A nanobody against the helices and strand of EthD

A site that mixes greasy and polar groups poses a chemical problem: a binder must cover hydrocarbon without stripping water from charges and amides that then find no partner. On ethyl tert-butyl ether degradation protein EthD, from Chitinophagaceae, the site spans helices, loops and a strand, with glutamate, glutamine and asparagine lying near methionine, leucine and isoleucine. All structures and outcomes here were computed, not measured, with each effect judged by comparing predicted interfaces.

Target sequence: MYKVTVLYEHPTDPDAFEKHFKEHHLPLAQAMARMSRIEITRFETSADGGKPAYYRMAEIFFTSKQVMEETMGSPEGQATINDLHNLTTTGVKILLGNVE

Starting nanobody: QVQLQESGGGLVQAGGSLRLSCAASGSLSSSFYSGWYRQAPGKQRELVAAIFISGYANYANSVKGRFTISRDNAANTVYLQMNSLKPEDTAVYYCNVLARDERGIYYLYWGQGTQVTVSS

Co-folded model of the target and the binder:
């Protein structure tokens, strides 16, 4: 199992982010038929009671790295990637790895 | 802030070739993804080719076998080699790059576009 983890930096307008994410971005991501699953997290306070380092996380699972690349390179994957500029101006961190 | 500058467009006869370049400025280290898109008058922007940091490349069916995307990491430049051009390839071509800054934060950047015109 291979995973792409997307960590969303805190948006300048969380209400606008949430609206676009739920109404547009997540439906685009869900159209990627060859992904195994997607898990969405909204972080609460950090363990020390402070502001969490990131706002939200998406974890996108694939059977292999090759399936990930083919899926992300598909029209549906590209539509999801291209929608990032509509969703966030504060950017994202992207982490890739094998699930053990 | 990263700026993308496309070059290499122009007028070419059907069957001809062009090589587009997309040069990134600024302090980007590497791109996760780079792509070429095109938009013909009255149509939506469509994917032409994409290349990932791994070197995996994907192509629209209409250009497979004719177009090749490549990356020169030392030059921070993405290329689109377009062979056997057809009038249907006439469009404004845009590059984009999903790239990280020095803090490791990814942003999606778009170029301004370059015109490709293929005459019959």
């Amino acid at each position: 199992m291979y995973k792409v983890t997307v960590l969303y930096e805190h948006p300048t307008d969380p209400d606008a982010f949430e609206k676009h994410f739920k109404e547009h971005h997540l439906p685009l991501a869900q159209a990627m038929a060859r992904m195994s699953r997607i898990e969405i997290t909204r972080f609460e306070t950090s363990a020390d009671g402070g502001k969490p380092a990131y706002y939200r996380m998406a974890e996108i699972f694939f059977t292999s790295k090759q399936v990930m690349e083919e899926t992300m390179g598909s029209p549906e994957g590209q539509a999801t990637i291209n929608d990032l500029h509509n969703l966030t101006t504060t950017g994202v961190k992207i982490l890739l790895g094998n699930v053990e | 802030q990263v700026q993308l500058q496309e070059s290499g467009g122009g007028l070419v006869q059907a069957g001809g070739s062009l090589r587009l370049s997309c040069a990134a400025s600024g302090s980007l280290s590497s791109s996760f993804y780079s792509g070429w898109y095109r938009q013909a008058p009255g149509k939506q922007r469509e994917l032409v080719a994409a290349i990932f940091i791994s070197g995996y490349a994907n192509y629209a069916n209409s250009v497979k076998g004719r177009f090749t995307i490549s990356r020169d990491n030392a030059a921070n430049t993405v290329y689109l080699q377009m062979n056997s051009l057809k009038p249907e390839d006439t469009a404004v071509y845009y590059c984009n790059v999903l790239a990280r800054d020095e803090r490791g934060i990814y942003y999606l950047y778009w170029g301004q576009g370059t015109q490709v015109t293929v005459s019959s």

Residues are numbered sequentially along each chain, without an antibody numbering scheme. Mutations always refer to the nanobody, and each candidate was compared with the parent sequence, the best design up to that point.

In the starting model, the nanobody's CDR1 and CDR2 loops lay against target residues from E69 to I81, with CDR1 also reaching L96. Its framework hydrogen-bonded to target Q78 and N82, and CDR3 paired with the strand at target V92.

The first candidate combined S54→T in CDR2 with L108→I in CDR3, and predicted affinity was essentially unchanged. Threonine kept serine's hydrogen bond to target E69 and added some packing, while isoleucine only grazed target I81 and N82, against which leucine had rested. The changes may have been minor or may have offset each other. The parent sequence was retained.

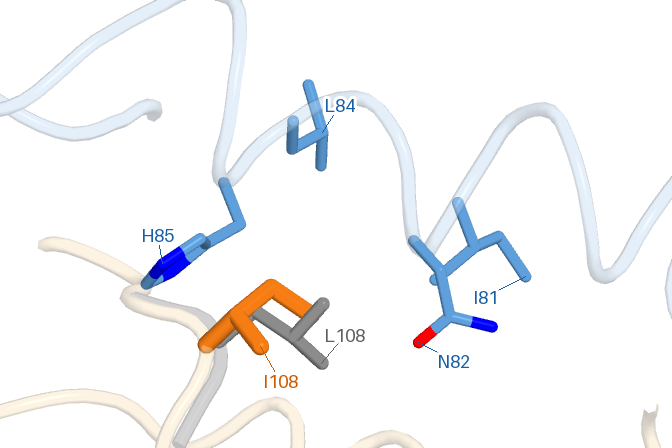
L108→I is shown near target I81, N82, L84 and H85, with the old side chain gray, the new one orange and target residues blue, as in every close-up. These views use one predicted model apiece and draw its polar contacts as dashes; a bond that most other predictions lack is treated as absent in the text.

F52→L, alone in CDR2, raised predicted affinity. Phenylalanine had lain against target M72 and G73, whereas leucine settled against E69. A glutamate has nonpolar carbons beneath its charged tip, and a smaller, flexible side chain may fit them more comfortably than a ring fitted its spot. This candidate became the parent sequence.

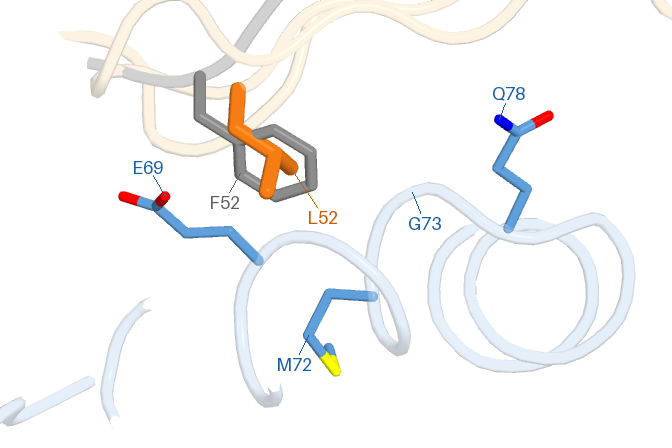
F52→L is shown with target E69, M72, G73 and Q78.

With L98→E, Y106→L and L108→A, all in CDR3, predicted affinity fell sharply. The original residues had covered target L84 and I94, the strand from V92 to I94, and N82 and H85, respectively. The candidate could not be placed reliably, so its contacts are unknown. Burying a carboxylate among hydrocarbons is a plausible cost, but the other mutations also removed packing surface. None was kept.

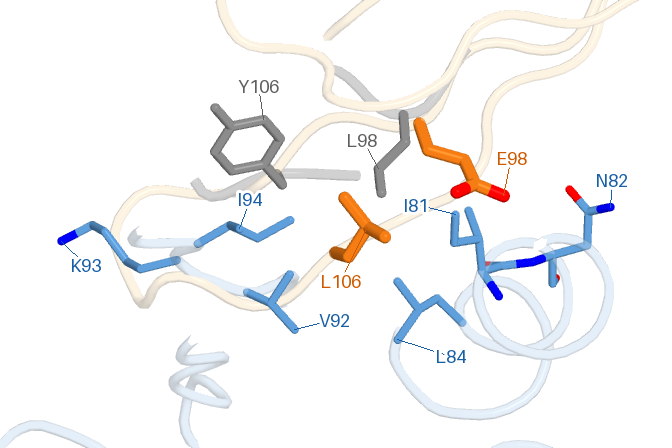
Y106→L and L98→E are overlaid on the earlier design's pose, near target L84, V92, K93 and I94.

Y107→F and L108→P together outperformed the parent sequence in silico by a wide margin. Residue 107 moved from target T90 and G91 to H85 and T88, while proline kept leucine's contacts with N82 and H85 and added L84. Elsewhere, nanobody L47 reached target P75, although nanobody L98 left L84 and I94. Proline restricts the backbone and phenylalanine has no hydroxyl to satisfy, so the pair may have seated CDR3 better on the helix. Both were carried forward.

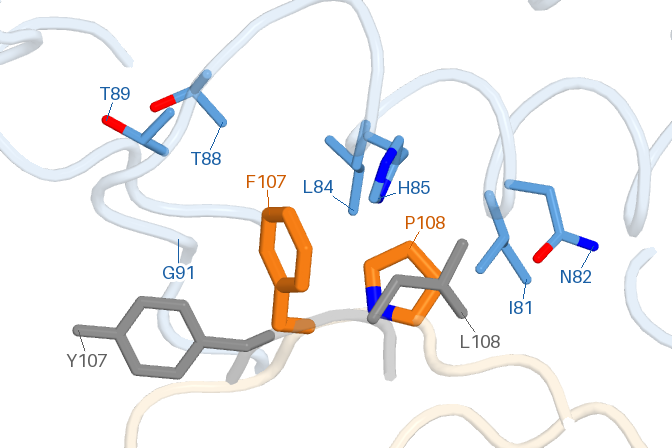
Y107→F and L108→P are shown with target N82, L84, H85, T88 and G91.

The single mutation Y106→K gave a much lower predicted affinity. The backbone hydrogen bond to target V92 survived, but the packing against I94 disappeared. Strand pairing alone therefore seemed insufficient: the ring probably supplied a broad nonpolar cover that a slender, charged lysine could not. Tyrosine stayed.

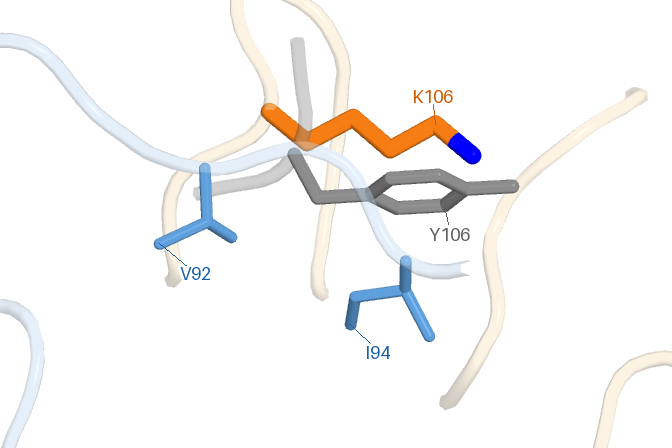
Y106→K is shown with target V92 and I94.

A candidate carrying Y56→M, F107→Y and P108→I underperformed heavily in silico. In CDR2, methionine still touched target E69 and E70, as tyrosine had. However, the restored Y107 returned to target T90 and G91, and isoleucine lacked proline's contact with N82. Hydrogen bonds from nanobody Y33 to target Q78 and from S54 to E69 also vanished. This supported the value of F107 and P108 without separating them from position 56, and the parent sequence stood.

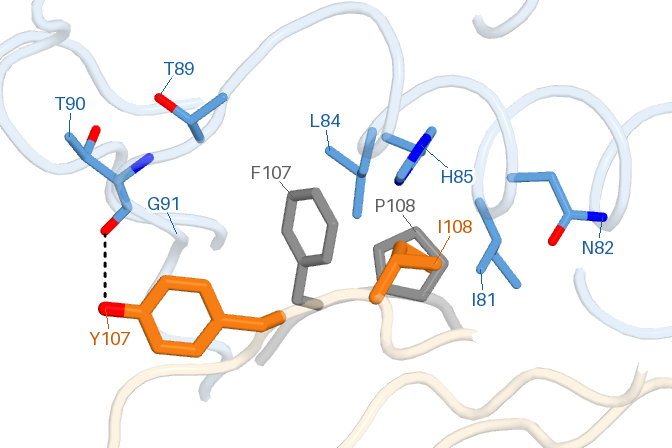
P108→I and F107→Y are shown with target N82, L84, H85, T90 and G91.

Predicted affinity was lower with F32→V in CDR1 and L52→I in CDR2. Phenylalanine had spanned target M72, I81 and L96, while valine scarcely reached M72. Isoleucine likewise loosened leucine's contact with target E69. Both replacements branch close to the backbone, which may have restricted their reach. Neither was adopted.

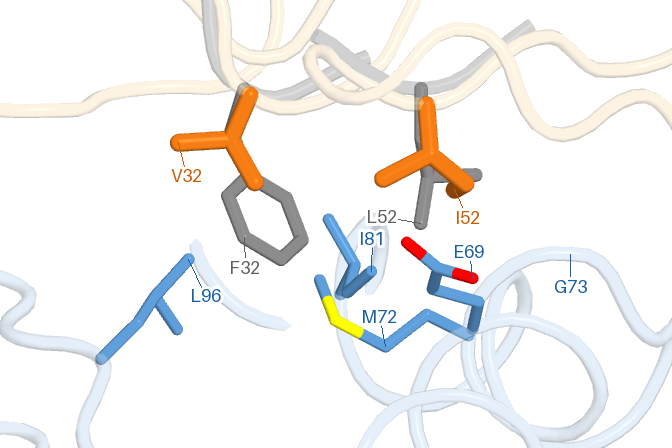
F32→V and L52→I are shown with target E69, M72, I81 and L96.

Pairing Y33→I in CDR1 with L98→F in CDR3 brought a large rise in predicted affinity. Isoleucine gave up tyrosine's hydrogen bond to target Q78 and packed against M72 instead, as nanobody F32 withdrew from M72 and I81. Where L98 had touched only target I81, phenylalanine reached I81, L84, V92 and I94. Filling this nonpolar patch between helix and strand is an attractive explanation, although the two mutations were not tested separately. Both entered the parent sequence.

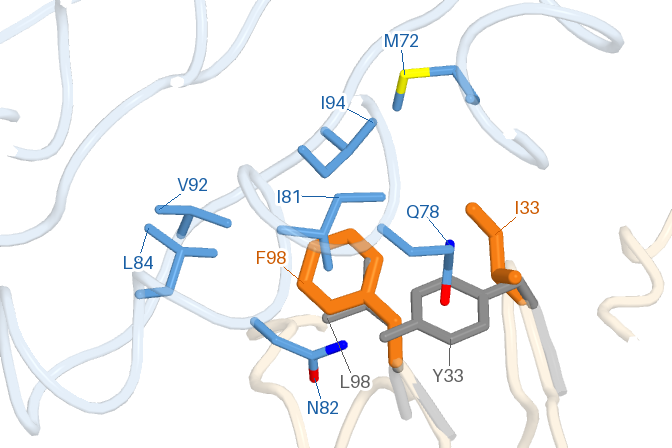
L98→F and Y33→I are shown with target M72, Q78, I81, L84, V92 and I94.

S34→A in CDR1 and Y56→F in CDR2 left predicted affinity about level. Residue 34 had no persistent contact with the target in either form, and phenylalanine lay on target E69 and E70 just as tyrosine had. The hydroxyl at 56 appeared dispensable, and the parent sequence remained as it was.

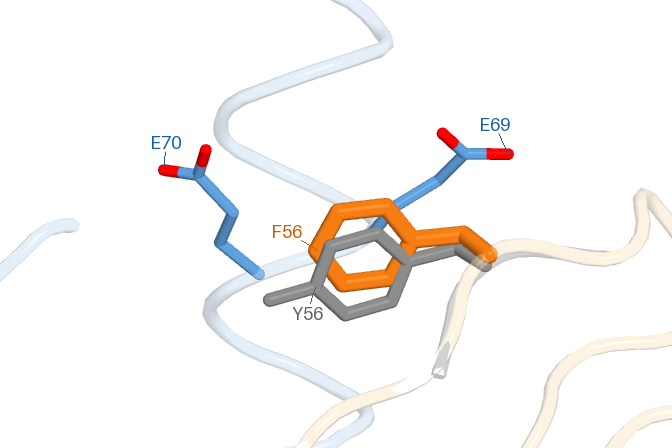
Y56→F is shown with target E69 and E70.

The CDR2 pair S54→Y and Y56→K underperformed in silico. Tyrosine at 54 traded the hydrogen bond to target E69 for packing against K65 and L96. Lysine at 56 still touched E69 and formed a salt bridge with E70. Exposed salt bridges compete with water and often yield little, so this one may not have repaid the loss of a ring and a hydrogen bond. Both mutations were dropped.

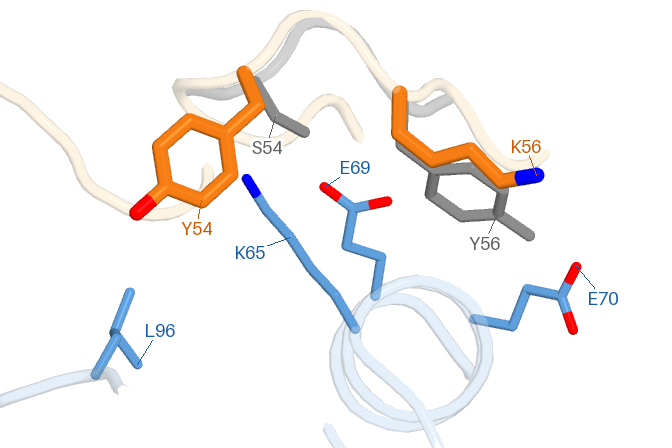
Y56→K and S54→Y are shown with target K65, E69, E70 and L96.

When F98→Y was combined with G104→L in CDR3, predicted affinity fell steeply. No dependable binding pose emerged. In the parent sequence, F98 sat among target I81, L84, V92 and I94, where an added hydroxyl might find no partner. G104 only brushed target V92 and K93, but glycine permits backbone bends that leucine resists. Either mutation could have been responsible, and neither was kept.

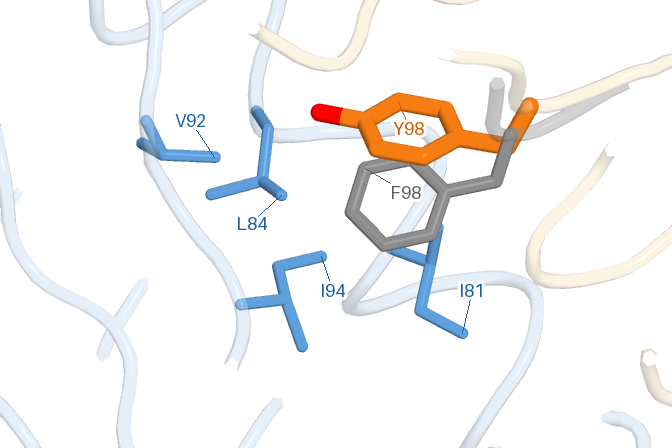
F98→Y is shown with target I81, L84, V92 and I94.

S31→I, Y56→F and R100→S, one in each CDR, gave a higher predicted affinity. Residues 31 and 100 had no lasting contact with the target before or after, and F56 preserved the packing on target E69 and E70. Y56→F had made no evident difference alongside S34→A, which hints at an indirect effect of the other two, but the contacts do not explain the gain. All three were carried forward.

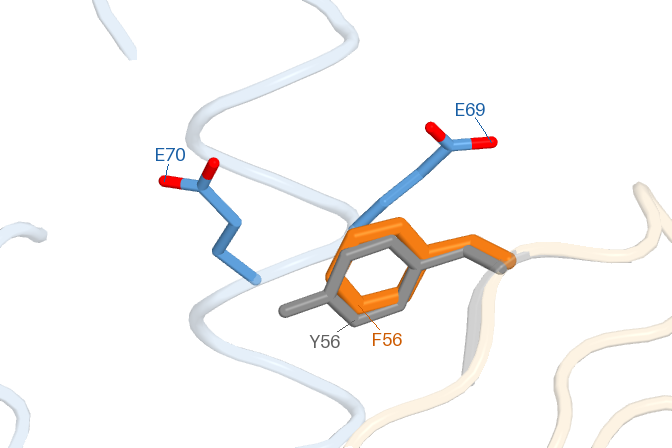
Y56→F is shown against target E69 and E70.

Predicted affinity was far lower for F56→H, F98→V and F107→N. Histidine lost hold of target E69 and E70, and valine only skimmed I81 and I94 in the patch that F98 had filled. Asparagine abandoned phenylalanine's contacts with target L84, H85 and T89, lying loosely near V92 and K93. The combined loss of nonpolar surface probably mattered, though its cost cannot be apportioned. The parent sequence was unchanged.

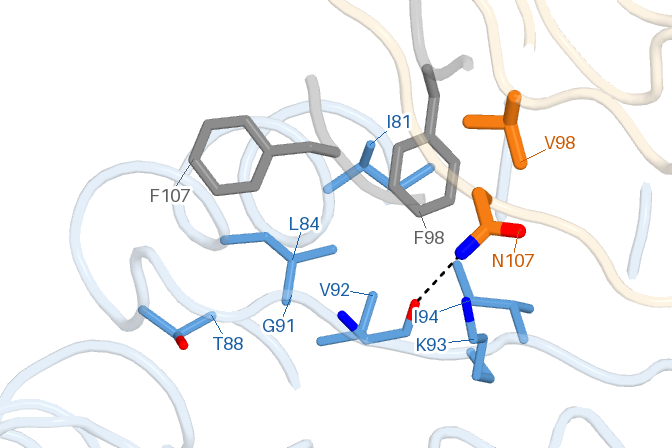
F98→V and F107→N are shown with target I81, L84, V92, K93 and I94.

The adjacent CDR3 mutations G104→Y, I105→Q and Y106→L strongly underperformed in silico. Residue 104 remained marginal to the interface. Glutamine replaced isoleucine's packing on target E9 and G91 with a hydrogen bond to E9 and a contact with K93, while leucine preserved the V92 backbone bond and the I94 contact. Yet nanobody F98 lost target V92 and F107 lost L84, suggesting that the loop had shifted at its neighbours' expense. This candidate was set aside.

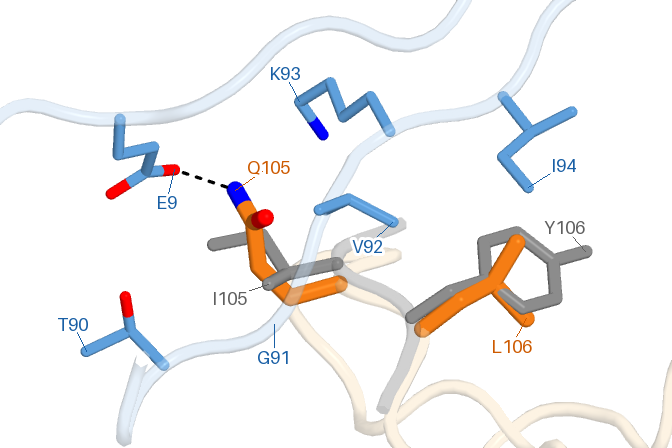
I105→Q and Y106→L are shown with target E9, G91, V92, K93 and I94.

On its own, L52→N lowered predicted affinity. Asparagine hydrogen-bonded to target E69 where leucine had packed, and nanobody N58 gained a bond to the backbone of target E70. Polar groups must shed water to form such bonds, so the exchange may have been worth less than leucine's nonpolar fit. Leucine was retained.

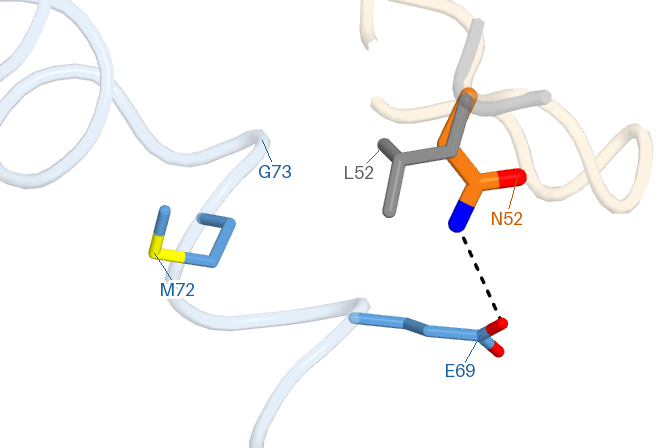
L52→N is shown with target E69, M72 and G73.

F56→N, combined with F98→V and F107→N, caused a large fall in predicted affinity. N56 made no stable contact with target E69 or E70, and V98 and N107 again barely reached the target. This time the nanobody also shifted, losing the hydrogen bonds from its Y37 and N96 to target N82. The rings may therefore help hold the polar contacts in register. The parent sequence was kept.

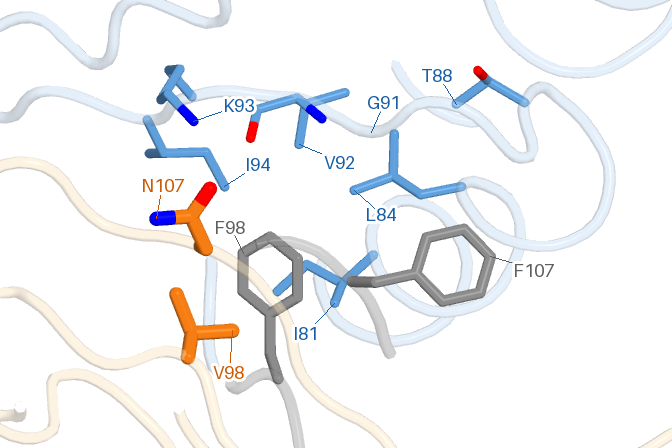
F98→V and F107→N are shown with target I81, L84, T88, V92 and I94.

I105→V in CDR3 made no appreciable difference to predicted affinity. Valine kept isoleucine's contacts with target E9 and G91 and also touched K93, so a slightly smaller branched side chain seemed adequate. Isoleucine stayed in the parent sequence.

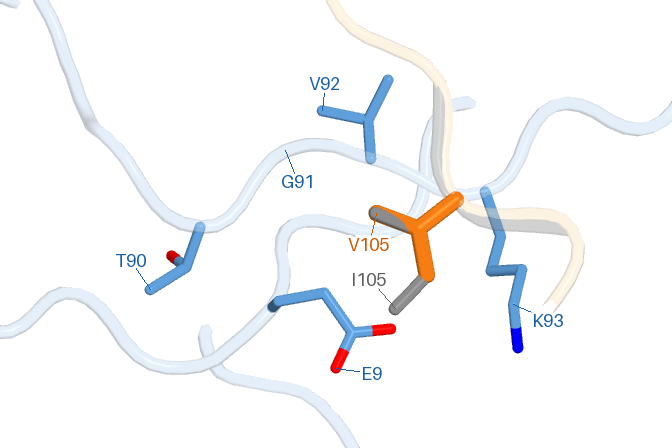
I105→V is shown with target E9, G91 and K93.

The best design overall carried S31→I, Y33→I, F52→L, Y56→F, L98→F, R100→S, Y107→F and L108→P. Its interface was modelled with confidence, and its predicted affinity was far higher than that of the starting nanobody.

Final nanobody: QVQLQESGGGLVQAGGSLRLSCAASGSLSSIFISGWYRQAPGKQRELVAAILISGFANYANSVKGRFTISRDNAANTVYLQMNSLKPEDTAVYYCNVFASDERGIYFPYWGQGTQVTVSS

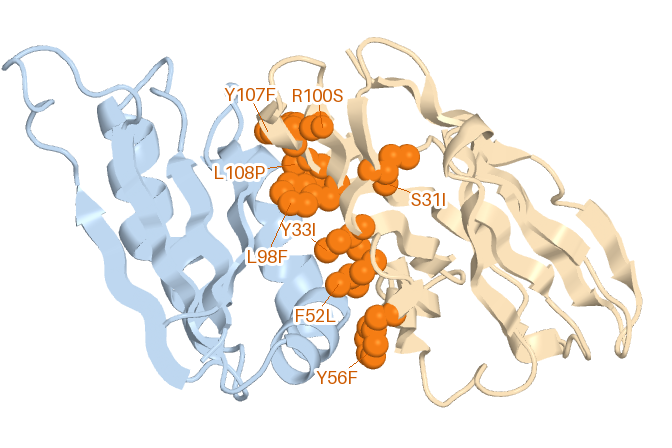
The whole final complex is shown with the target pale blue, the nanobody pale orange and side chains that differ from the start as orange spheres.

For this target, the predictions favored well-fitted nonpolar side chains around a few retained hydrogen bonds. In CDR3, that meant phenylalanine at 98 against target I81, L84, V92 and I94, phenylalanine at 107 and proline at 108 against L84 and H85, and tyrosine at 106 covering I94 while its backbone paired with V92. Isoleucine or valine served at 105. In CDR1, F32 and I33 covered target M72. Even beside acidic target E69 and E70, the favored CDR2 residues were leucine at 52 and tyrosine or phenylalanine at 56. Polar anchoring came from nanobody S54 to target E69, N58 to the G73 backbone, Y37 to Q78 and N82, and N96 to N82.

The clearest mutations to avoid, because they were tested alone, were lysine at 106 and asparagine at 52. Evidence from combinations also argued against shrinking residue 32, putting small or polar residues at 56, 98 or 107, and replacing G104 with something bulky. Candidates that traded fitted nonpolar packing for a new hydrogen bond or salt bridge had lower predicted affinity.